# Refining a minibinder against a Stenotrophomonas HEAT repeat protein

A loop tyrosine, set between a glutamate and an isoleucine, is the most distinctive residue of this site on a HEAT repeat domain-containing protein from Stenotrophomonas. The starting binder was a helical protein of 93 residues.

Target sequence: MLHFLEPAEDGPWNEYICELIAMRAVCAFGPADWLRLRHMAPQMPLYWQLRCTEVLSICGLAEAEPLLLDQLDSRDDETRIQAACALQNMSVLVGSQHTQALRETLARTPVSRPSERADITLLLENALTAAS

Starting binder: DDEAKERALLLLMVDEARDVKDPEELREVLLEMVDEMFGRYERRIDRKLERNGPADADQIRREMRKARRYKRQMEERVDDFIEELEEELAEAQ

Here is the predicted structure of the unmutated complex.
Amino acid sequence: MLHFLEPAEDGPWNEYICELIAMRAVCAFGPADWLRLRHMAPQMPLYWQLRCTEVLSICGLAEAEPLLLDQLDSRDDETRIQAACALQNMSVLVGSQHTQALRETLARTPVSRPSERADITLLLENALTAAS
Amino acid sequence: DDEAKERALLLLMVDEARDVKDPEELREVLLEMVDEMFGRYERRIDRKLERNGPADADQIRREMRKARRYKRQMEERVDDFIEELEEELAEAQ
Repeated sequence: MLHFLEPAEDGPWNEYICELIAMRAVCAFGPADWLRLRHMAPQMPLYWQLRCTEVLSICGLAEAEPLLLDQLDSRDDETRIQAACALQNMSVLVGSQHTQALRETLARTPVSRPSERADITLLLENALTAAS
Repeated sequence: DDEAKERALLLLMVDEARDVKDPEELREVLLEMVDEMFGRYERRIDRKLERNGPADADQIRREMRKARRYKRQMEERVDDFIEELEEELAEAQ
């Protein structure tokens, strides 16, 4: 149940407690819930998509992989970055169709964020290796 | 405000553990849930430390201290809840 992700963008979002509440809800998801979440997420405001991606990044659930892959094409740079990092942390083997999105994400990631750049680079290398 | 969100999380945890009747067993289950949840944050933060080295180390250490502060606050909410439950059971006797 992710209704608490819907408060206004400047509402009282606590990245630790609110994320943990969302994580408990997501951990209870069945297959229908995952399908619904994946279909609704692109229609939600960008701040909602970022919050959702951040929650999924700490869950480590394989069921989240399709949505995280979708988020590599997000209009929000931070969402793209967080999705790539989550996929790398989960050791997801991304397909070559994501190569361009990952290149763009890396290009948009500031050099002052070496941890995120490293995660994106590794994920991109995996995608390029799969193409070979 | 933080207290209200922490209580909302606690109530979700209590609902998940609804089959546990003994207050001391419930305390252990709830504290294990706290450990598991915050363990996910700590693993993410530790991974950042491994990959970045000294470049971001101060910021990452602040993230760890903040996560541990929230963990302690949740542990306090669990203890308070169990104390209230024990008082209610004693009064019902």

Every structure and binding change here was computed, not measured. Each step made replacements in the running best, which changed only when a variant was predicted to bind better. Residues belong to the binder unless assigned to the target.

## Step 1: M37R+Y70W

M37 lay against target L20, M23 and R24, while Y70 hydrogen-bonded to target N14 and touched target Y16 and I17. The pair compromised predicted affinity. No reliable pose emerged, but arginine may have repelled target R24, and tryptophan lacks tyrosine's hydroxyl.

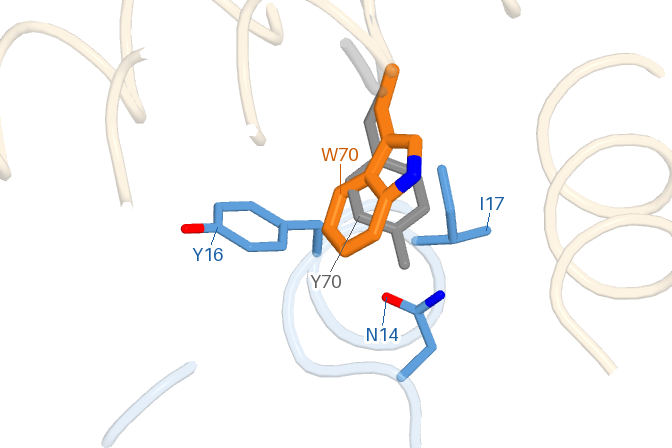
Y70W on the earlier pose near target N14, Y16 and I17, with the old side chain gray, the new one orange and target residues blue. These views use one predicted model apiece and draw its polar contacts as dashes; the text counts only contacts that most of the models share.

## Step 2: L9K+R44H+R51N+E63V

L9 touched target I17, L20 and I21. R44 and R51 formed salt bridges with target E19 and D119, respectively, and E63's backbone bonded to target Y16. Predicted binding decreased. The placement was uncertain, though adding charge to a hydrophobic patch and giving up salt bridges could both have hurt.

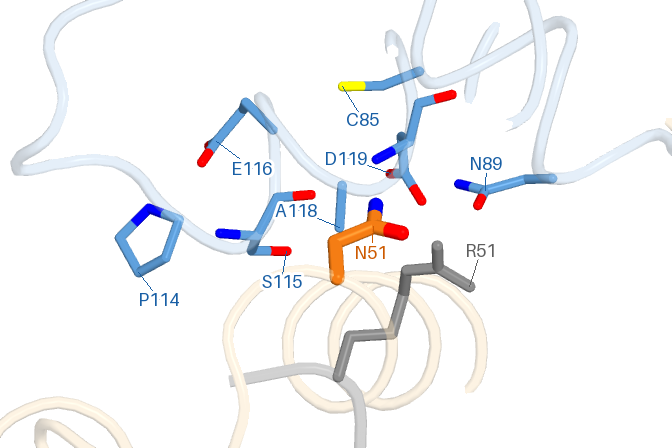
R51N on the earlier pose near target S115 and D119.

## Step 3: E6D+E36R+R51K+N52Y

E6 touched target I17, E36 paired with target R24, R51 with target D119, and loop residue N52 met target P114 and S115. Swapped into the running best, these replacements impaired modelled binding. Without a dependable pose, repulsion between R36 and target R24 was only one possible cause.

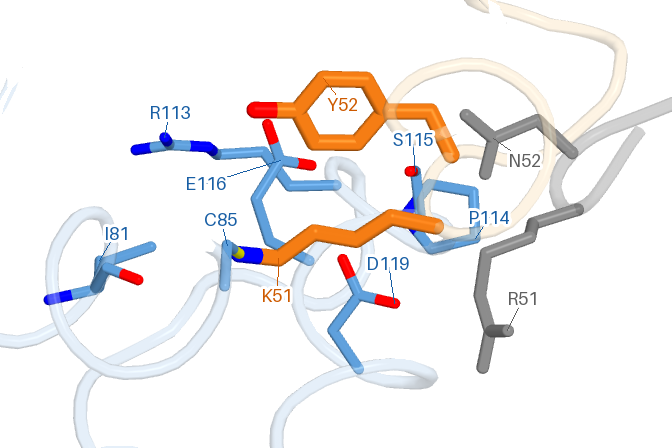
R51K+N52Y on the earlier pose near target P114, S115 and D119.

## Step 4: M13L+Y41K+A67S

M13 had no steady contact, and A67 touched target Y16. Y41, on helix 2, sat among target E15, Y16, L20 and I58, hydrogen-bonding to target E19. Relative to the running best, the variant was predicted to bind far better and was carried forward.

K41 formed a salt bridge with target E19 while still touching target Y16 and L20. S67 kept its contact, and L13 grazed target R24. Lysine's hydrocarbon stem and charged tip plausibly suited this boundary between hydrophobic and acidic surfaces, though its effect was not isolated.

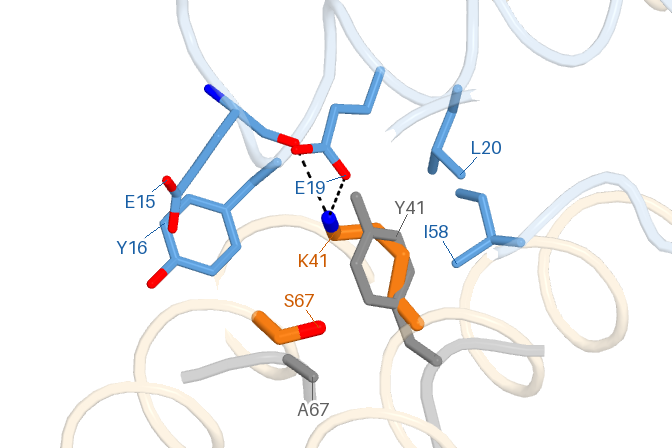
Y41K+A67S near target E15, Y16, E19, L20 and I58.

## Step 5: D2A+E6D+L12W

On helix 1, D2 hydrogen-bonded to target N14, E6 touched target I17, and L12 met target I21. The replacements severely compromised predicted affinity. The complex could not be modelled reliably; alanine cannot make aspartate's side-chain bond, and tryptophan may have been too bulky.

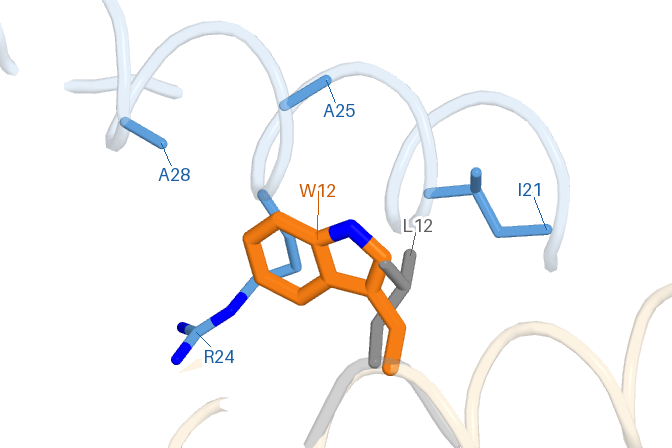
L12W on the earlier pose near target I21 and R24.

## Step 6: D2Q+R44Y+Y70V

D2 and Y70 both bonded to target N14, while R44 engaged target E19, E54, S57 and I58. Predicted binding fell sharply. Q2 kept its bond, but V70 did not, and Y44 only rested against target S57. The lost polar contacts probably contributed.

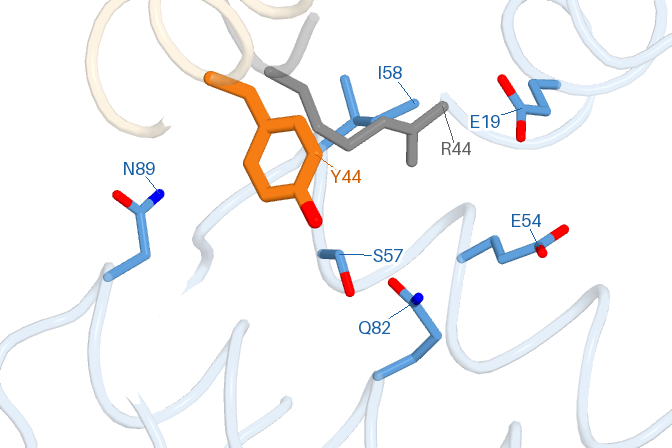
R44Y near target E19, E54, S57 and I58.

## Step 7: D2A+E16Y+E36K+N52F

D2 bonded to target N14, E16 and E36 paired with target R24, and N52 bonded to the backbone of target S115. In the running best, these changes greatly impaired modelled binding. No trustworthy pose resulted, but taking away the acidic partners of target R24 and adding a lysine was a plausible cause.

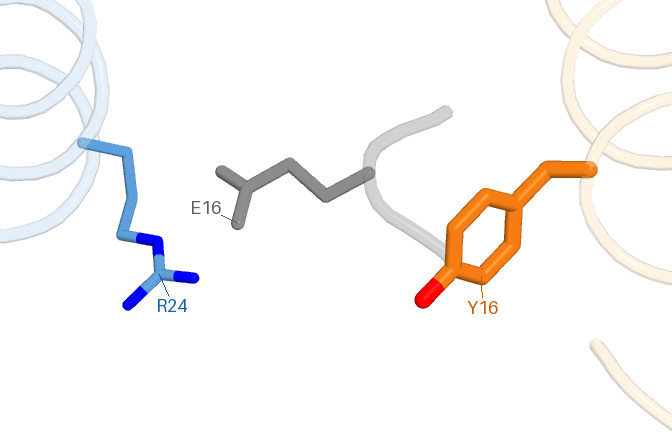
E16Y on the earlier pose beside target R24.

## Step 8: A8F+R51S+S67Y

A8 grazed target I21, R51 engaged target N89, S115 and D119, and S67 touched target Y16. The variant was expected to bind far worse than the running best.

F8 reached target F4 and I21, and Y67 still met target Y16. S51 lost the salt bridge to target D119, although R47 picked one up. K5 and L9 slipped off target I17, suggesting that added bulk had displaced helix 1.

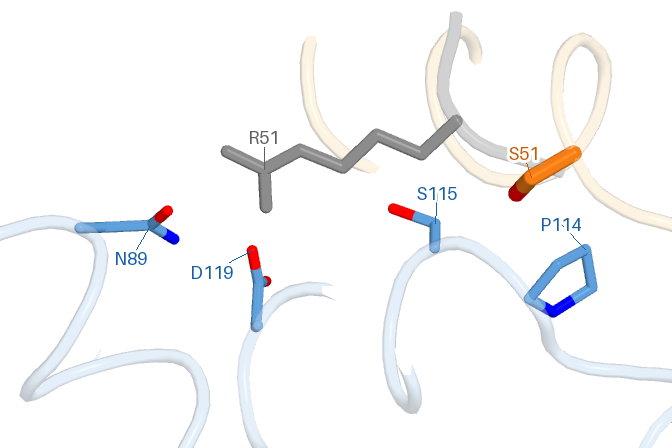
R51S near target N89, P114, S115 and D119.

## Step 9: L13M+R44K

L13 brushed target R24, and R44 engaged target E19, E54, S57 and I58. The pair left predicted affinity about unchanged and was not kept. M13 made no steady contact, and K44 retained only a bond to target S57. The salt bridge from position 44 therefore seemed dispensable, at least with a long basic residue there and K41 beside target E19.

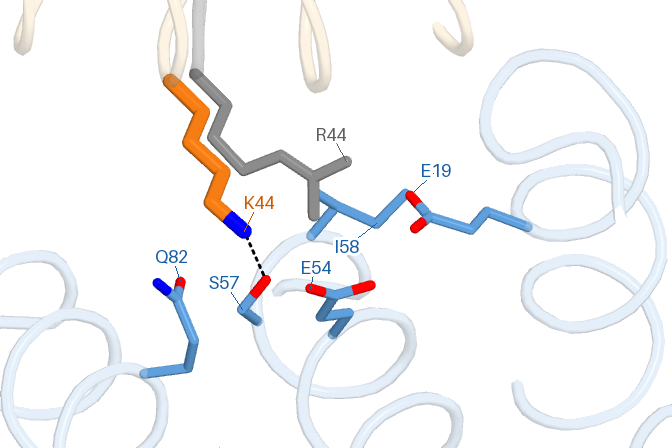
R44K near target E19, E54, S57, I58 and Q82.

## Step 10: K5R+E6P+R44V+R51E

K5 touched target I17 and C18 and paired with target E6, while the binder's own E6 touched target I17. R44 and R51 paired with target E19 and D119. Predicted binding dropped steeply.

R5 and P6 kept the packing, V44 touched only target I58, and E51 put a negative charge beside target D119. That repulsion probably hurt, and proline may have strained helix 1.

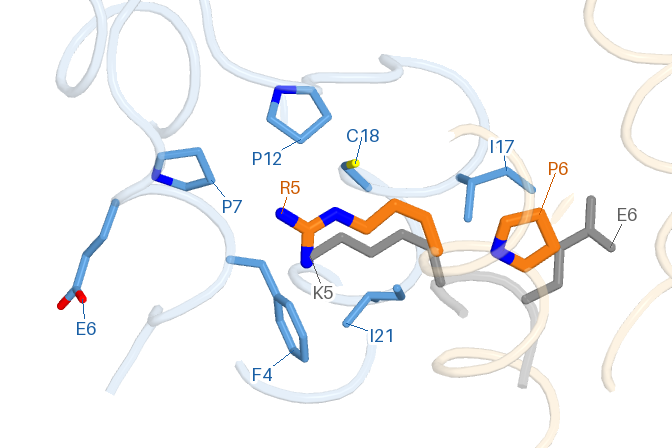
K5R+E6P near target E6, I17 and C18.

## Step 11: R44K+N52A+M74A

R44 paired with target E19, N52 bonded to the backbone of target S115, and M74 touched target I17. Swapped in, the replacements made little difference to modelled binding and were set aside. K44 bonded to target S57 and Q82, A52 grazed target P114, and A74 lost contact. Neither N52 nor M74 appeared essential.

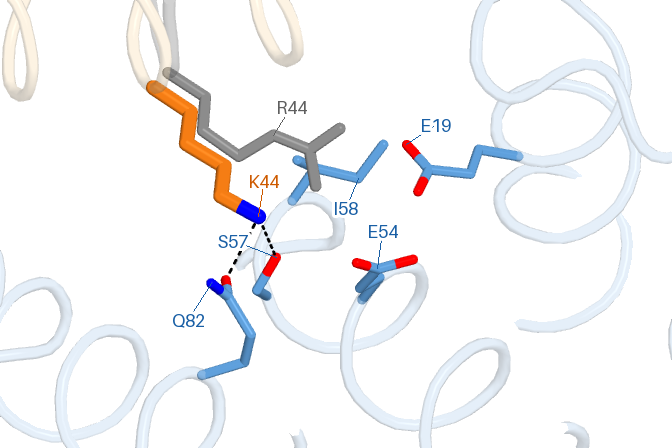
R44K near target S57, I58 and Q82.

## Step 12: R44K+N52E

R44 still engaged target E19, E54, S57 and I58, and N52 still met target S115. Relative to the running best, this variant was predicted to bind better and took its place.

K44 bonded to target S57, while E52 had no steady contact, so the replaced residues did not explain the gain. It may have come indirectly, since R47 now engaged target N89 and D119.

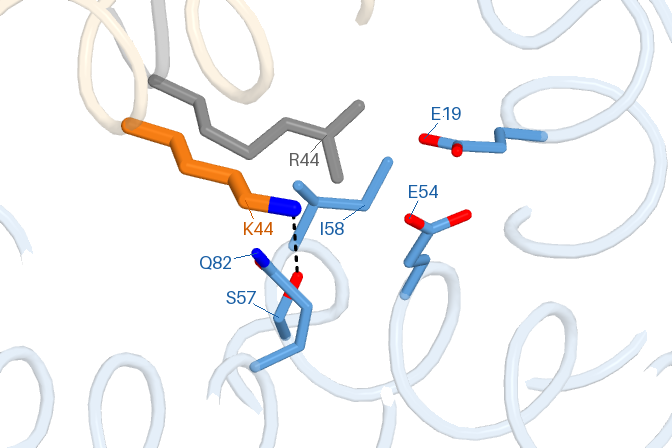
R44K near target E19, S57 and I58.

## Step 13: K5P+E63R

K5 bonded to the backbone of target P12 and touched target N14, I17 and C18; E63 brushed target Y16. The pair spared predicted affinity without improving it and was dropped. R63 gained a salt bridge with target E15, while P5 lost the bond to target P12 and D2 let go of target N14. These effects may have cancelled.

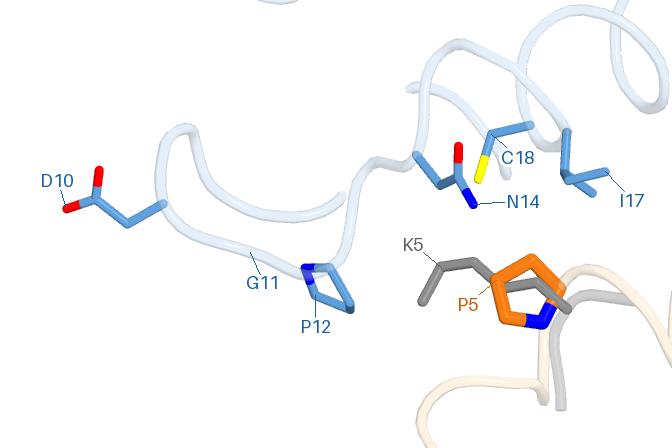
K5P near target P12, N14, I17 and C18.

## Step 14: D15Y+R51K+A55E

D15 and A55 had no steady contacts, whereas R51 engaged target S115, A118 and D119. Predicted binding decreased. Y15 and E55 made no steady contacts either. K51 kept the salt bridge but left target A118, and the bonds from positions 48, 51 and 56 to target S115 disappeared. Charge alone may not have been enough at position 51.

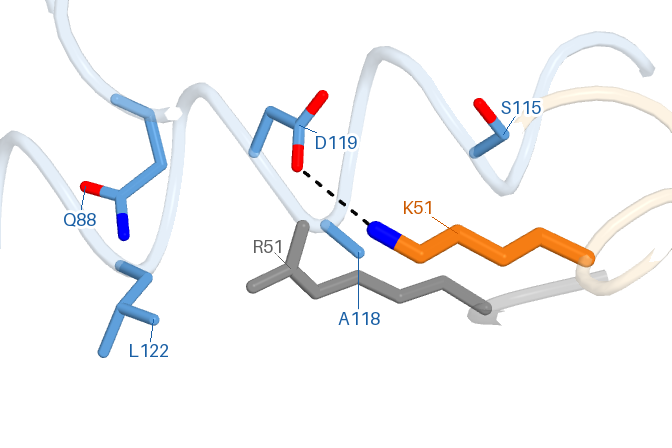
R51K near target S115, A118 and D119.

## Step 15: M37S+F38Y+D56E+E63R

M37 lay against target L20, M23 and R24, and F38 against target L20. D56 met target P114 and S115, and E63 brushed target Y16. In the running best, these changes boosted modelled binding and were kept.

S37 hydrogen-bonded to target R24. Y38 still touched target L20 and added a bond to the backbone of target Y16. R63 and K41 both paired with target E15, while E56 only grazed target S112. The new polar contacts probably helped, though no single replacement could be credited.

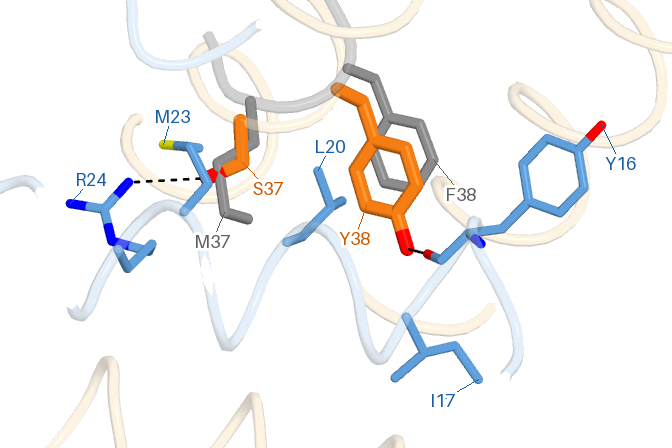
M37S+F38Y near target Y16, L20, M23 and R24.

## Step 16: D2Q+E16D+R63Q

D2 engaged target N14 and I17, E16 paired with target R24, and R63 with target E15. The variant was expected to bind worse than the running best. D16 kept its salt bridge, but Q63 could not, and Q2 lost the bond to target N14. E6 and L9 also left target I17, suggesting a looser helix 1.

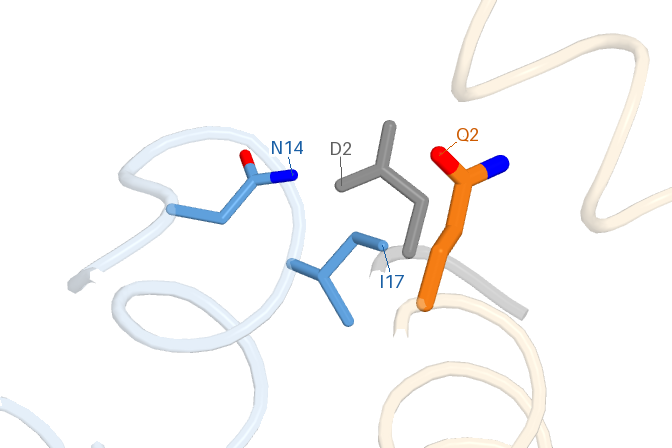
D2Q near target N14 and I17.

## Step 17: A8G+E52A+R69E

A8 grazed target I21, and R69 had no steady contact. E52 by now bonded to target S115 but sat near acidic target E116. The replacements boosted predicted affinity and entered the running best.

G8 and E69 changed little at the interface. A52 brushed target P114 and S115, and K48 gained contacts with target Q82 and E116. Relieved repulsion may have helped, although E52 had itself arrived in an improved variant, so any benefit probably depended on context.

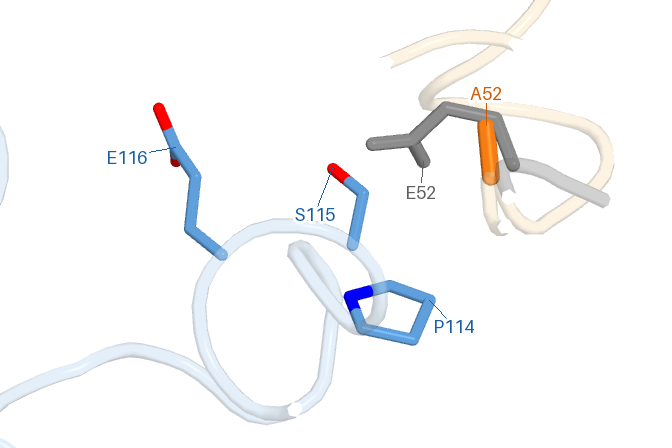
E52A near target P114, S115 and E116.

## Step 18: L12M+E36D+R40K+K66N

L12 touched target I21, E36 now only grazed target R24, R40 met target M23 and the backbone of target C59, and K66 touched target Y16. Predicted binding was essentially unchanged, so the running best stood. M12 also reached target R24, K40 lost the backbone bond, and D36 and N66 kept their contacts. These modest changes seemed to balance.

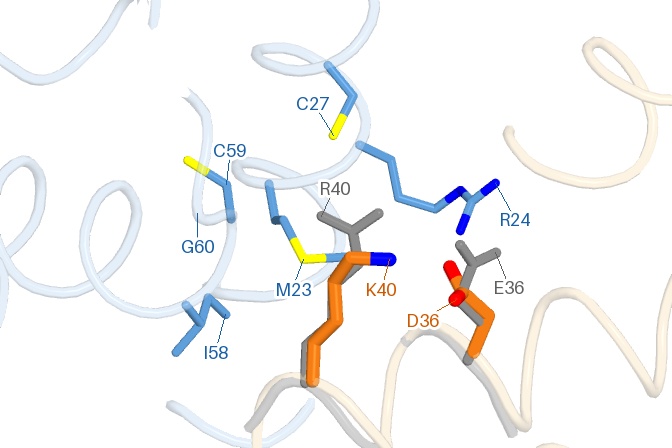
R40K+E36D near target M23, R24 and C59.

## The resulting design

The best design came from step 17 and carried A8G+M13L+M37S+F38Y+Y41K+R44K+N52A+D56E+E63R+A67S+R69E. It was predicted to bind far better than the start, with a confidently modelled interface.

Final binder: DDEAKERGLLLLLVDEARDVKDPEELREVLLEMVDESYGRKERKIDRKLERAGPAEADQIRRRMRKSREYKRQMEERVDDFIEELEEELAEAQ

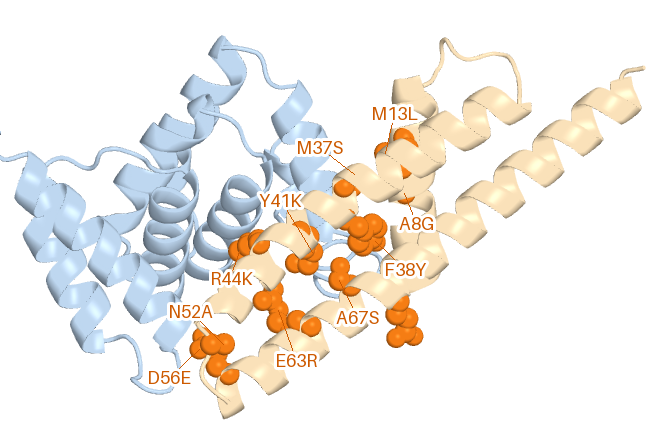
The final complex, with the target pale blue, the binder pale orange and side chains that differ from the start as orange spheres.

## What the predictions favored

Because replacements came in groups, these preferences are inferences. The predictions favored long basic side chains along the target's acidic surface: K41 and R63 at target E15, K41 also at target E19, K48 at target E116, and R51 at target D119. Position 44, beside target S57, accepted arginine or lysine.

Hydrophobic L9 and L12 covered the patch formed by target I17, L20 and I21. Tyrosines at 38 and 70 combined packing with hydrogen bonds around target N14 and Y16, and D2 also bonded to target N14. Target R24 suited acidic or small polar partners, namely E16 and S37.

The predictions argued against positive charge at 9, 36 or 37, large aromatics at 8, 12 or 52, and giving up the basic side chain at 44. Every variant that replaced D2, E16, R51 or Y70 was predicted to bind worse, making those residues the safest to keep.